User: How can a small protein grip a site that mixes charged and aromatic side chains, where every polar contact must compete with water? The target is an RNA 2',3'-cyclic phosphodiesterase from Bacillota, and the design is a 67-residue minibinder.

Target sequence: MRLFISIQFPAPMIKALEAFQSRLKASSVEGYFAVWENLHLTLAFIGDYGAPDAVMDVIESVPFEPMTMKLHGMGNFGELYWAGIEQNAGLENYVKRLRRALVEHKIPYDRKRFYPHITVVRKAIFHGRTILPEVEPPQGEMVIEHISLMRSERGKHGMIYTEIGRT

Starting binder: DEDAEIQAENPLAFLEANKEGDPEALAAFRRIYARFRRTGDSRQFRRDYKRLLKEHILPEDEVDDDQ

Here is the predicted structure of the unmutated complex.
């Protein structure tokens, strides 16, 4: 079972991100625009792992205080366009504690530096290049109240993400 | 046009602007950029940079979830 730990978004956040996707489309960006169901912020990617209940126990063992998260800016990693998040020390500290707990319970995860981003377009091309157009970044905020455990599956028409637990 | 494309995708400015960027990613970028400056091979640079992102920046789910 392919697993990741994420923050899922309420409708106002989804609307802000969809408006951003619309501005990108209006600027002639081509690519695979994330469907609204797949918009999320990954906190830790575990990959294939046989004990999802053990992962959920770890998540529940790590204290989380609700906090505000704000959309801030935009960027790209090559062909991957994303919306950014305002720097948030509380979230960064939570992710550090979460990762430590995963290590302590011998649950492997992708150890690359946590760089929060919300993927909105994949294989993006703008004027035959992967450069980011000059559009207004999305604006919005939410209170993070829950941490979700997600299952990832490749479906017939793209990735299918299923929430299998939440705090 | 190639120079503008490389500048628009210049990841050194991105990585350096990221104050807490991965030192291994920066070192890898410097190597592939130096090669590009010697050879002028922009197609090879774009391939090398995509590999750098996969190895050092992108979570594994972003690499595999391109559909």
């Amino acid at each position: 079972m392919r697993l990741f730990i994420s923050i899922q978004f309420p409708a106002p956040m989804i609307k802000a991100l969809e408006a951003f996707q619309s501005r990108l489309k209006a600027s002639s960006v081509e690519g695979y625009f994330a469907v609204w169901e797949n918009l999320h912020l990954t906190l830790a990617f575990i990959g294939d792992y046989g004990a999802p209940d053990a992962v959920m126990d770890v998540i529940e063992s790590v204290p989380f205080e609700p906090m505000t998260m704000k959309l801030h800016g935009m960027g790209n990693f090559g062909e991957l366009y994303w919306a950014g998040i305002e720097q948030n020390a509380g979230l960064e500290n939570y992710v550090k504690r979460l990762r430590r707990a995963l290590v302590e319970h011998k649950i492997p995860y992708d150890r690359k530096r946590f760089y929060p981003h919300i993927t909105v377009v994949r294989k993006a091309i703008f004027h035959g290049r992967t450069i980011l157009p000059e559009v207004e970044p999305p604006q919005g905020e939410m209170v993070i109240e829950h941490i979700s455990l997600m299952r990832s599956e490749r479906g017939k028409h793209g990735m299918i993400y299923t929430e299998i637990g939440r705090t | 046009d190639e120079d503008a494309e490389i500048q628009a995708e210049n990841p050194l400015a991105f990585l350096e602007a990221n104050k807490e960027g991965d030192p291994e990613a920066l070192a890898a970028f410097r190597r592939i950029y130096a090669r590009f400056r010697r050879t002028g091979d922009s197609r090879q640079f774009r391939r090398d940079y995509k590999r750098l992102l996969k190895e050092h920046i992108l979570p594994e789910d972003e690499v595999d979830d391109d559909q």

Expert: It needs a fit in both shape and chemistry that repays the cost of shedding that water. All structures and outcomes here are in silico predictions, with binding judged from a modelled interface and never measured. Each variant mutates the incumbent, the best binder so far.

User: What does E20->N do? This loop residue has no known partner, since the starting binder has no reliable docking position.

Expert: The variant ranks about the same and is dropped. Removing this charge leaves the placement just as uncertain.

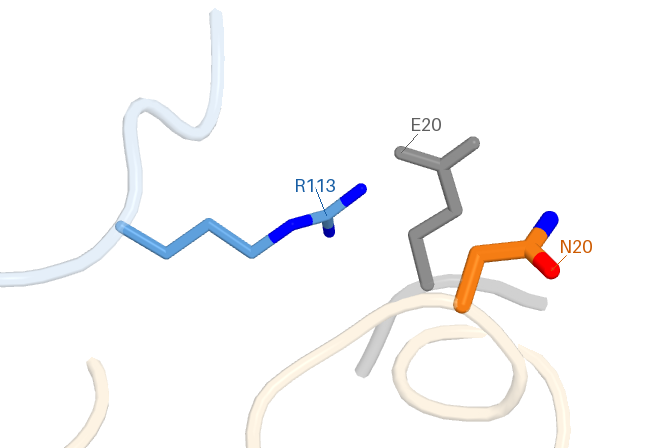
E20->N near target R113, with the old side chain gray, the new one orange and target residues blue. These views use one predicted model apiece and draw its polar contacts as dashes; only those that persist from model to model count as bonds in the text.

User: And S42->A in helix 3, also without a defined partner?

Expert: The ranking hardly moves, so serine stays. A42 makes no lasting contact with the target.

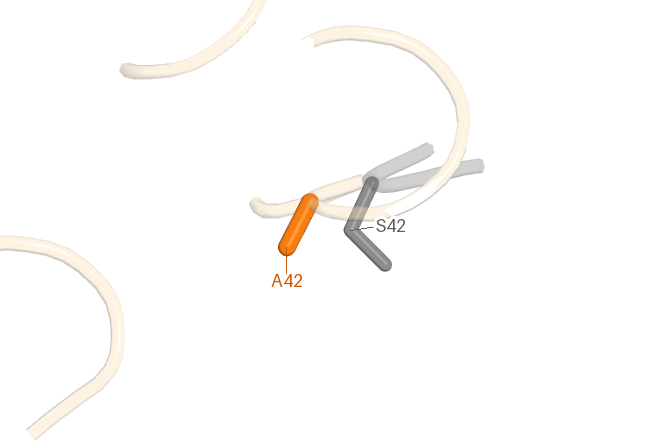
S42->A, with no target residue close enough to draw.

User: What about L58->A + D61->E + D65->E, in the still unplaced C-terminal loop?

Expert: Together they rank worse. Trimming a leucine and lengthening two acids yields no dependable pose, so contacts cannot explain the decline.

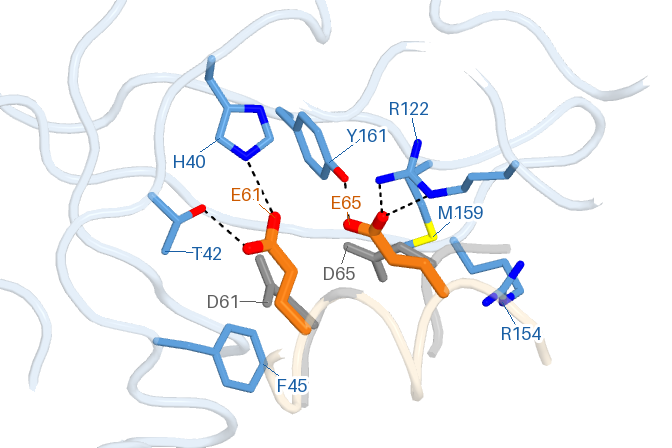
D61->E and D65->E near target F45, R122 and R154.

User: How does E62->Q fare, in the same unplaced loop?

Expert: It is expected to reduce affinity, and docking remains unresolved. Glutamine keeps the size but loses the charge, hinting that the charge is useful.

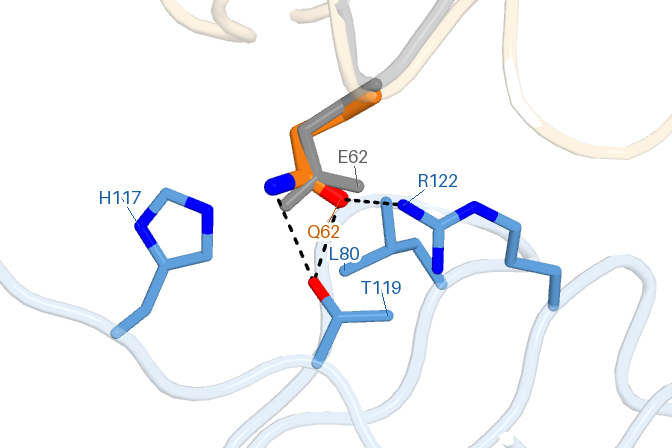
E62->Q near target L80, H117, T119 and R122.

User: And reversing that charge with E62->K?

Expert: This also ranks worse, again with no trustworthy pose. Both results suggest a preference for the acid, and the starting binder remains the incumbent.

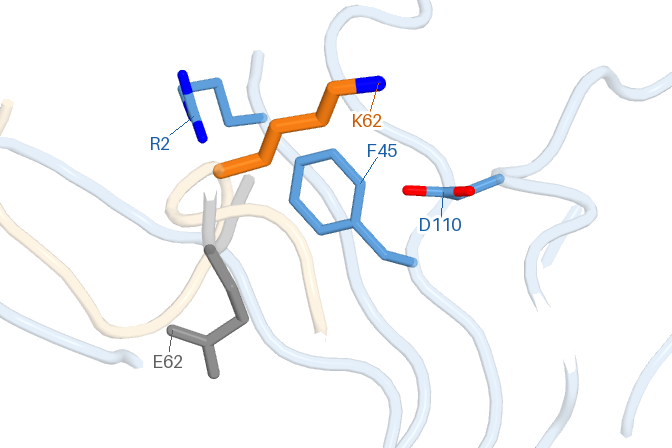
E62->K near target R2, F45 and D110, with the old binder overlaid on the new pose.

User: What of L53->W + K54->D, in helix 3, where neither has an established contact?

Expert: The pair ranks worse and is discarded. With placement still unclear, the added bulk and the charge reversal are both possible causes.

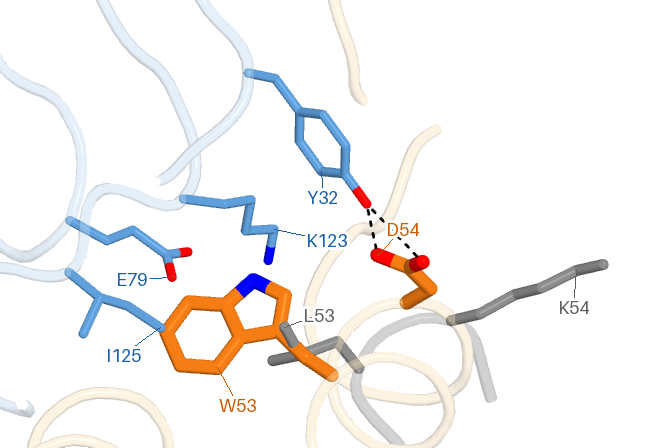
L53->W and K54->D near target Y32, E79, K123 and I125, with the old binder overlaid on the new pose.

User: What happens with P59->D, at a loop proline with no assigned partner?

Expert: The variant ranks far better and becomes the incumbent. The binder now has a defined position, with D59 against target F45. Removing proline's ring may free the loop to fit the site. An acid could also suit the basic surface, though D59 shows no salt bridge.

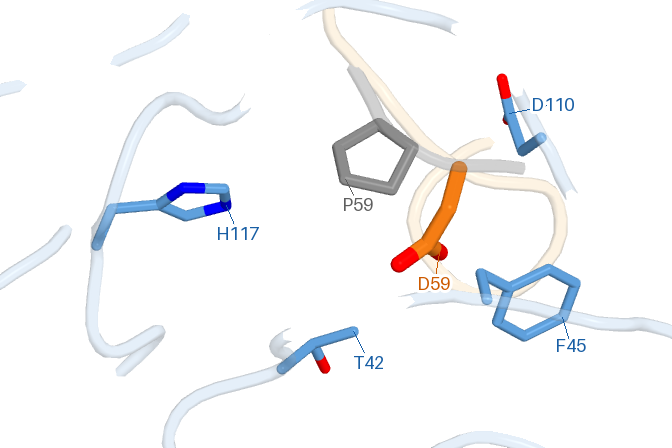
P59->D near target T42, F45, D110 and H117.

User: How about Q7->D + A17->E + K19->G? In helix 1, Q7 grazes target I131, while A17, like loop residue K19, has no stable contact.

Expert: This set is expected to enhance affinity, and all three carry forward. D7 forms a salt bridge with target R129 and a hydrogen bond to the target's T130 backbone. G19 brushes target R113 and Y115, and E17 stays unengaged. Binder D3 also pairs with R129, while binder L15 settles against Y115. Better charge matching is plausible, but no single mutation can take the credit.

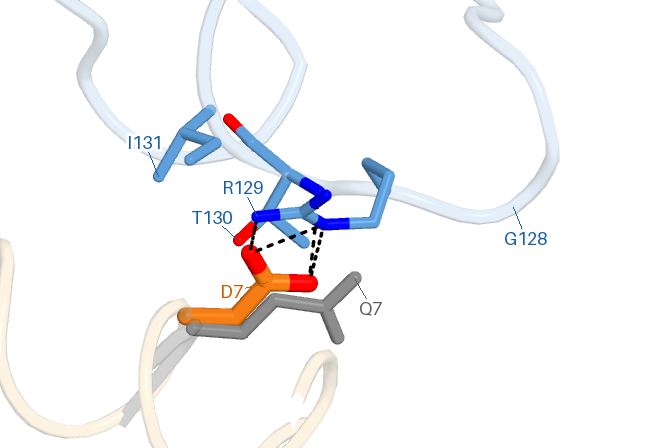
Q7->D near target G128, R129, T130 and I131.

User: And P11->F, where the helix 1 proline holds no steady contact?

Expert: It ranks better and joins the incumbent. F11 rests against target F77, probably burying nonpolar surface, and losing proline may steady the helix. Binder D7 gives up its R129 and T130 bonds and replaces binder N10 in hydrogen bonding to target N76. Binder D3 reaches target I131, and binder E62 bonds to target T119.

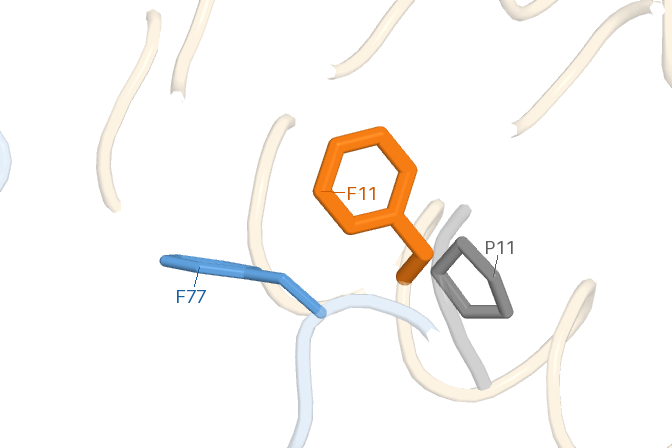
P11->F beside target F77.

User: What about E60->R + D66->Y in the loop? E60 lies on target F45 with a backbone hydrogen bond to target R154, and D66 skims target K123.

Expert: Predicted affinity is about unchanged, so neither is kept. R60 retains F45 but not the R154 bond, and Y66 only brushes the target around F77 and K123. Binder D61 and D64 lose some contacts too, which are apparently dispensable or offset.

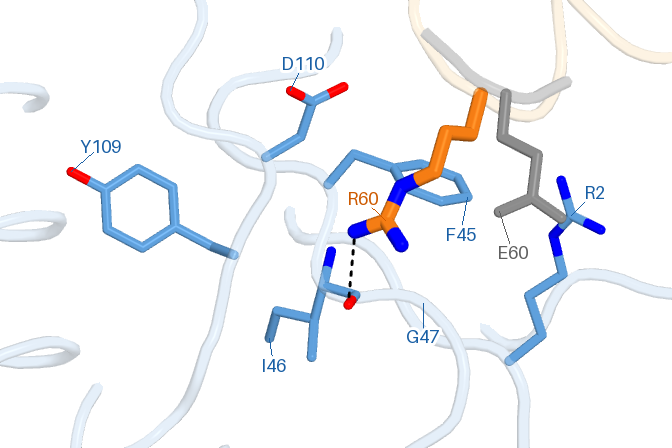
E60->R near target R2, F45 and D110.

User: What comes of L15->N + L53->A + I57->V? L15 in helix 1 touches target Y115. In helix 3, L53 touches target F77, and I57 meets both rings.

Expert: The variant ranks far worse and is dropped. The binder no longer docks reliably. Making these side chains smaller or more polar probably dismantles a shared hydrophobic patch, though their individual roles cannot be separated.

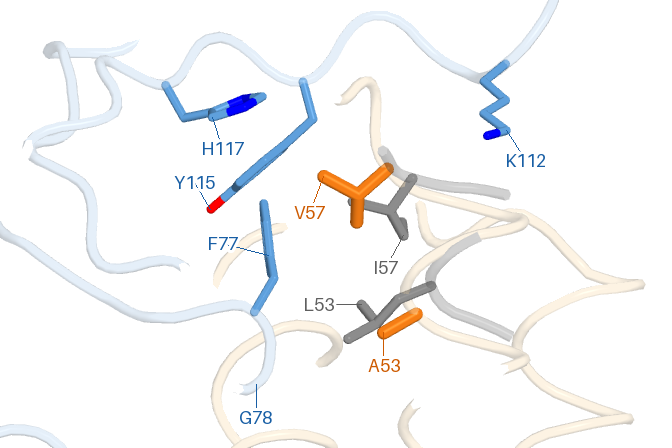
I57->V and L53->A near target F77, K112 and Y115.

User: And E55->A, at a helix 3 residue that just reaches target K112?

Expert: It ranks level with the incumbent, which stays. A55 still grazes K112, while binder D64 slips off target R154. The acid at 55 seems to contribute little.

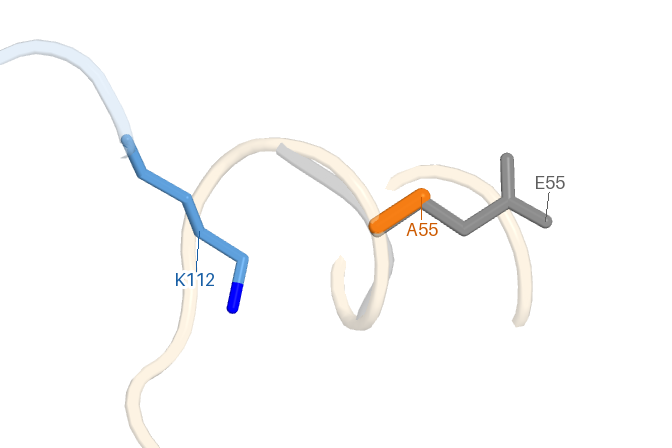
E55->A beside target K112.

User: What does D64->Y do? This loop aspartate lies against target R154, with a salt bridge and a backbone hydrogen bond.

Expert: No real change in affinity is predicted, and it is not adopted. Y64 leans on target R154 and M159, while binder E60 forms a salt bridge with R154. That handover may cover the loss.

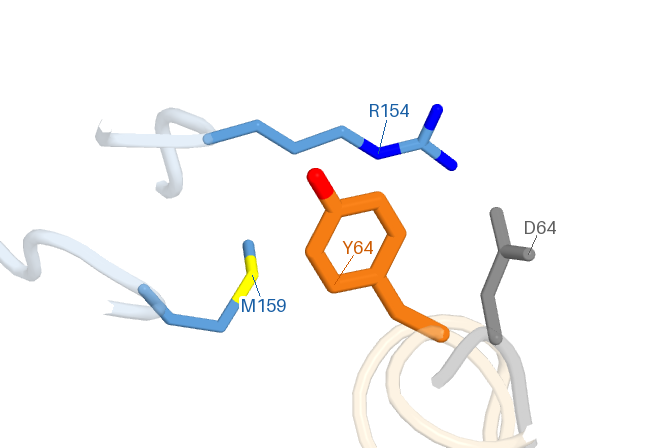
D64->Y near target R154 and M159.

User: How about L52->F + E55->R in helix 3? L52 has no regular target contact, and E55 only grazes target K112.

Expert: The pair ranks better, giving a new incumbent. The contacts do not explain why: F52 stays off the target and R55 merely brushes K112. Binder D3 even loses target I131, and binder D65 loses its bonds to target R122 and K123.

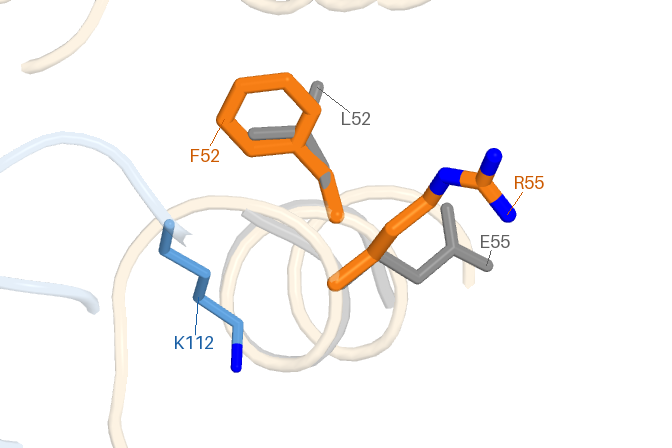
E55->R and L52->F with target K112.

User: What of L15->P + G21->N + D66->N? L15 sits on target Y115, while loop residues G21 and D66 lightly touch target R113 and K123, respectively.

Expert: These are expected to reduce affinity sharply and are rejected. P15 and N21 hold no contact, N66 skims target R154, and binder F11 comes off target F77. Proline may distort helix 1 and disrupt the aromatic packing, although it is not tested alone.

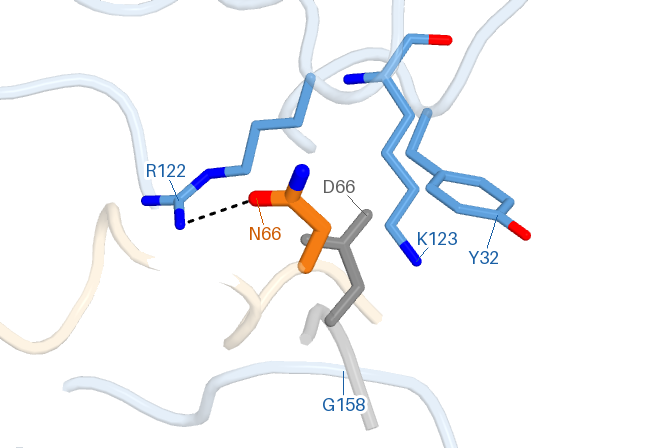
D66->N near target Y32, R122, K123 and G158.

User: And F11->M + R55->E + D61->G? F11 contacts target F77, and R55 grazes target K112. Loop residue D61 salt-bridges target R2, lies on target F45 and M159, and hydrogen bonds to target S152 and, through backbone, R122.

Expert: The variant ranks about the same, so the incumbent stands. M11 still covers F77, E55 grazes K112, and G61 only brushes R2 and F45. Binder E62 loses target T119. Binder D59 and E60 move against target D110, where E60 gains a backbone hydrogen bond but faces a like charge. A more flexible loop may compensate by rearranging.

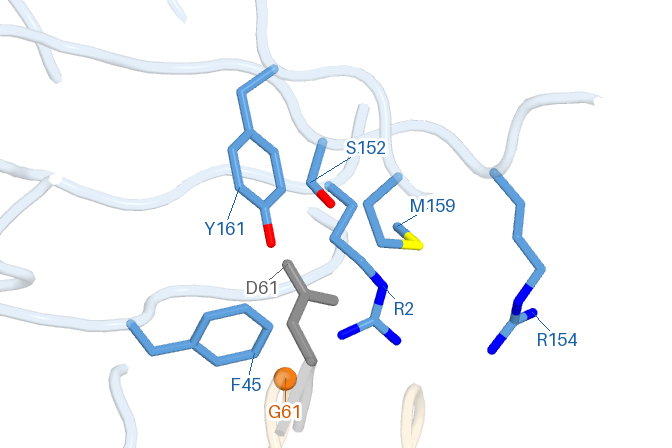
D61->G near target R2, F45, S152 and M159.

User: What about F11->Y, adding a hydroxyl to the ring that meets target F77?

Expert: It ranks far worse and is not kept. Y11 still contacts F77, but binder D7 loses its hydrogen bond to target N76, while binder D65 gains a backbone bond to target K123. Since phenylalanine and methionine both appear acceptable, the likely cost is fitting a polar hydroxyl into a nonpolar spot.

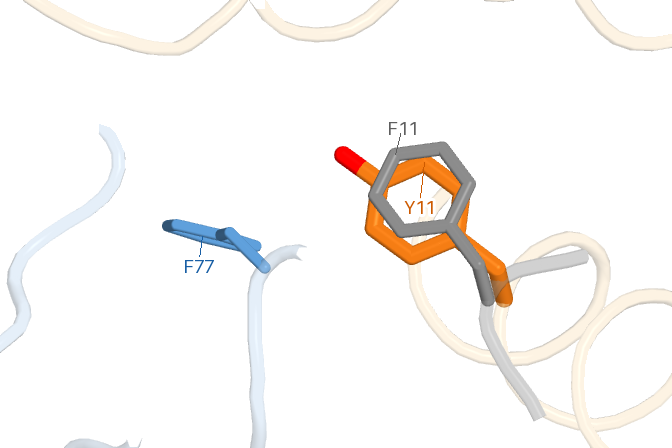
F11->Y beside target F77.

User: And D61->P, at the aspartate that engages target R2, F45, R122, S152 and M159?

Expert: This mutation is expected to reduce affinity. P61 keeps only F45, and binder D59 loses its own contact with that ring. The glycine variant also gives up these polar bonds yet holds its rank, so proline's rigidity may be the problem, though that variant's other mutations blur the comparison.

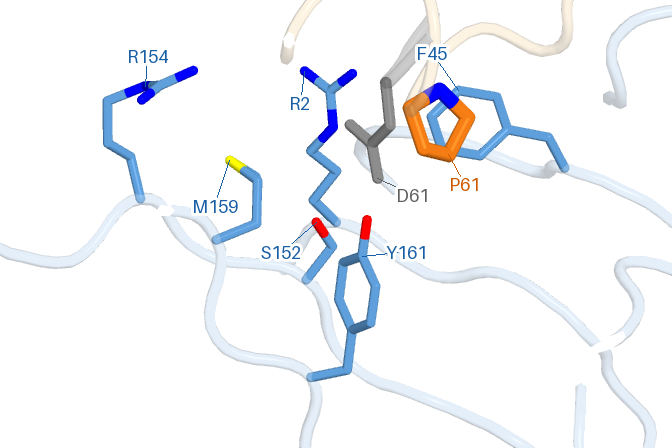
D61->P near target R2, F45, S152 and M159.

User: Which design is best overall?

Expert: The incumbent carrying Q7->D + P11->F + A17->E + K19->G + L52->F + E55->R + P59->D. It ranks far better than the start, and its interface is predicted with confidence.

Final binder: DEDAEIDAENFLAFLEENGEGDPEALAAFRRIYARFRRTGDSRQFRRDYKRFLKRHILDEDEVDDDQ

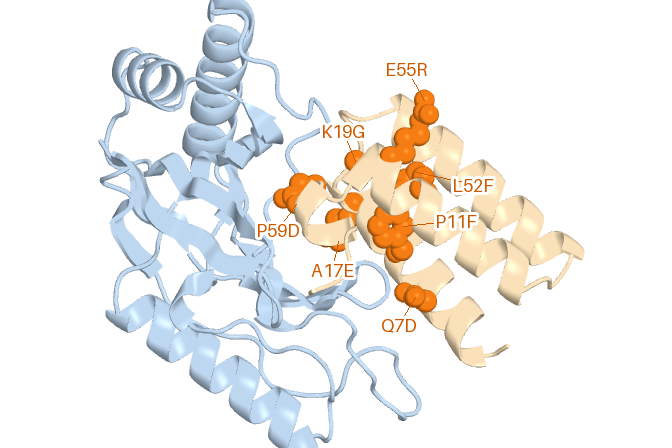
The final complex, with the target pale blue, the binder pale orange and side chains that differ from the start as orange spheres.

User: So what does this target want from a binder?

Expert: The predictions favor nonpolar packing on target F77 and Y115, supplied by binder F11, F14, L15, L53, I57 and L58. Position 11 suits phenylalanine, and perhaps methionine. Around this patch, binder I6 and D7 meet target I131, D7 hydrogen bonds to target N76, and binder D22 bonds to Y115.

They also favor an adaptable, acidic loop. Binder D59, E60 and D61 lie over target F45, D61 pairs with target R2, and binder E62 hydrogen bonds to target H117 and T119. Individual salt bridges often seem replaceable, and binder positions 55 and 64 tolerate change.

The predictions argue against proline at binder positions 11, 59 and 61, tyrosine at 11, and glutamine or lysine at 62. On the evidence of combined mutations only, they also discourage proline at 15 and smaller or more polar side chains across 15, 53 and 57.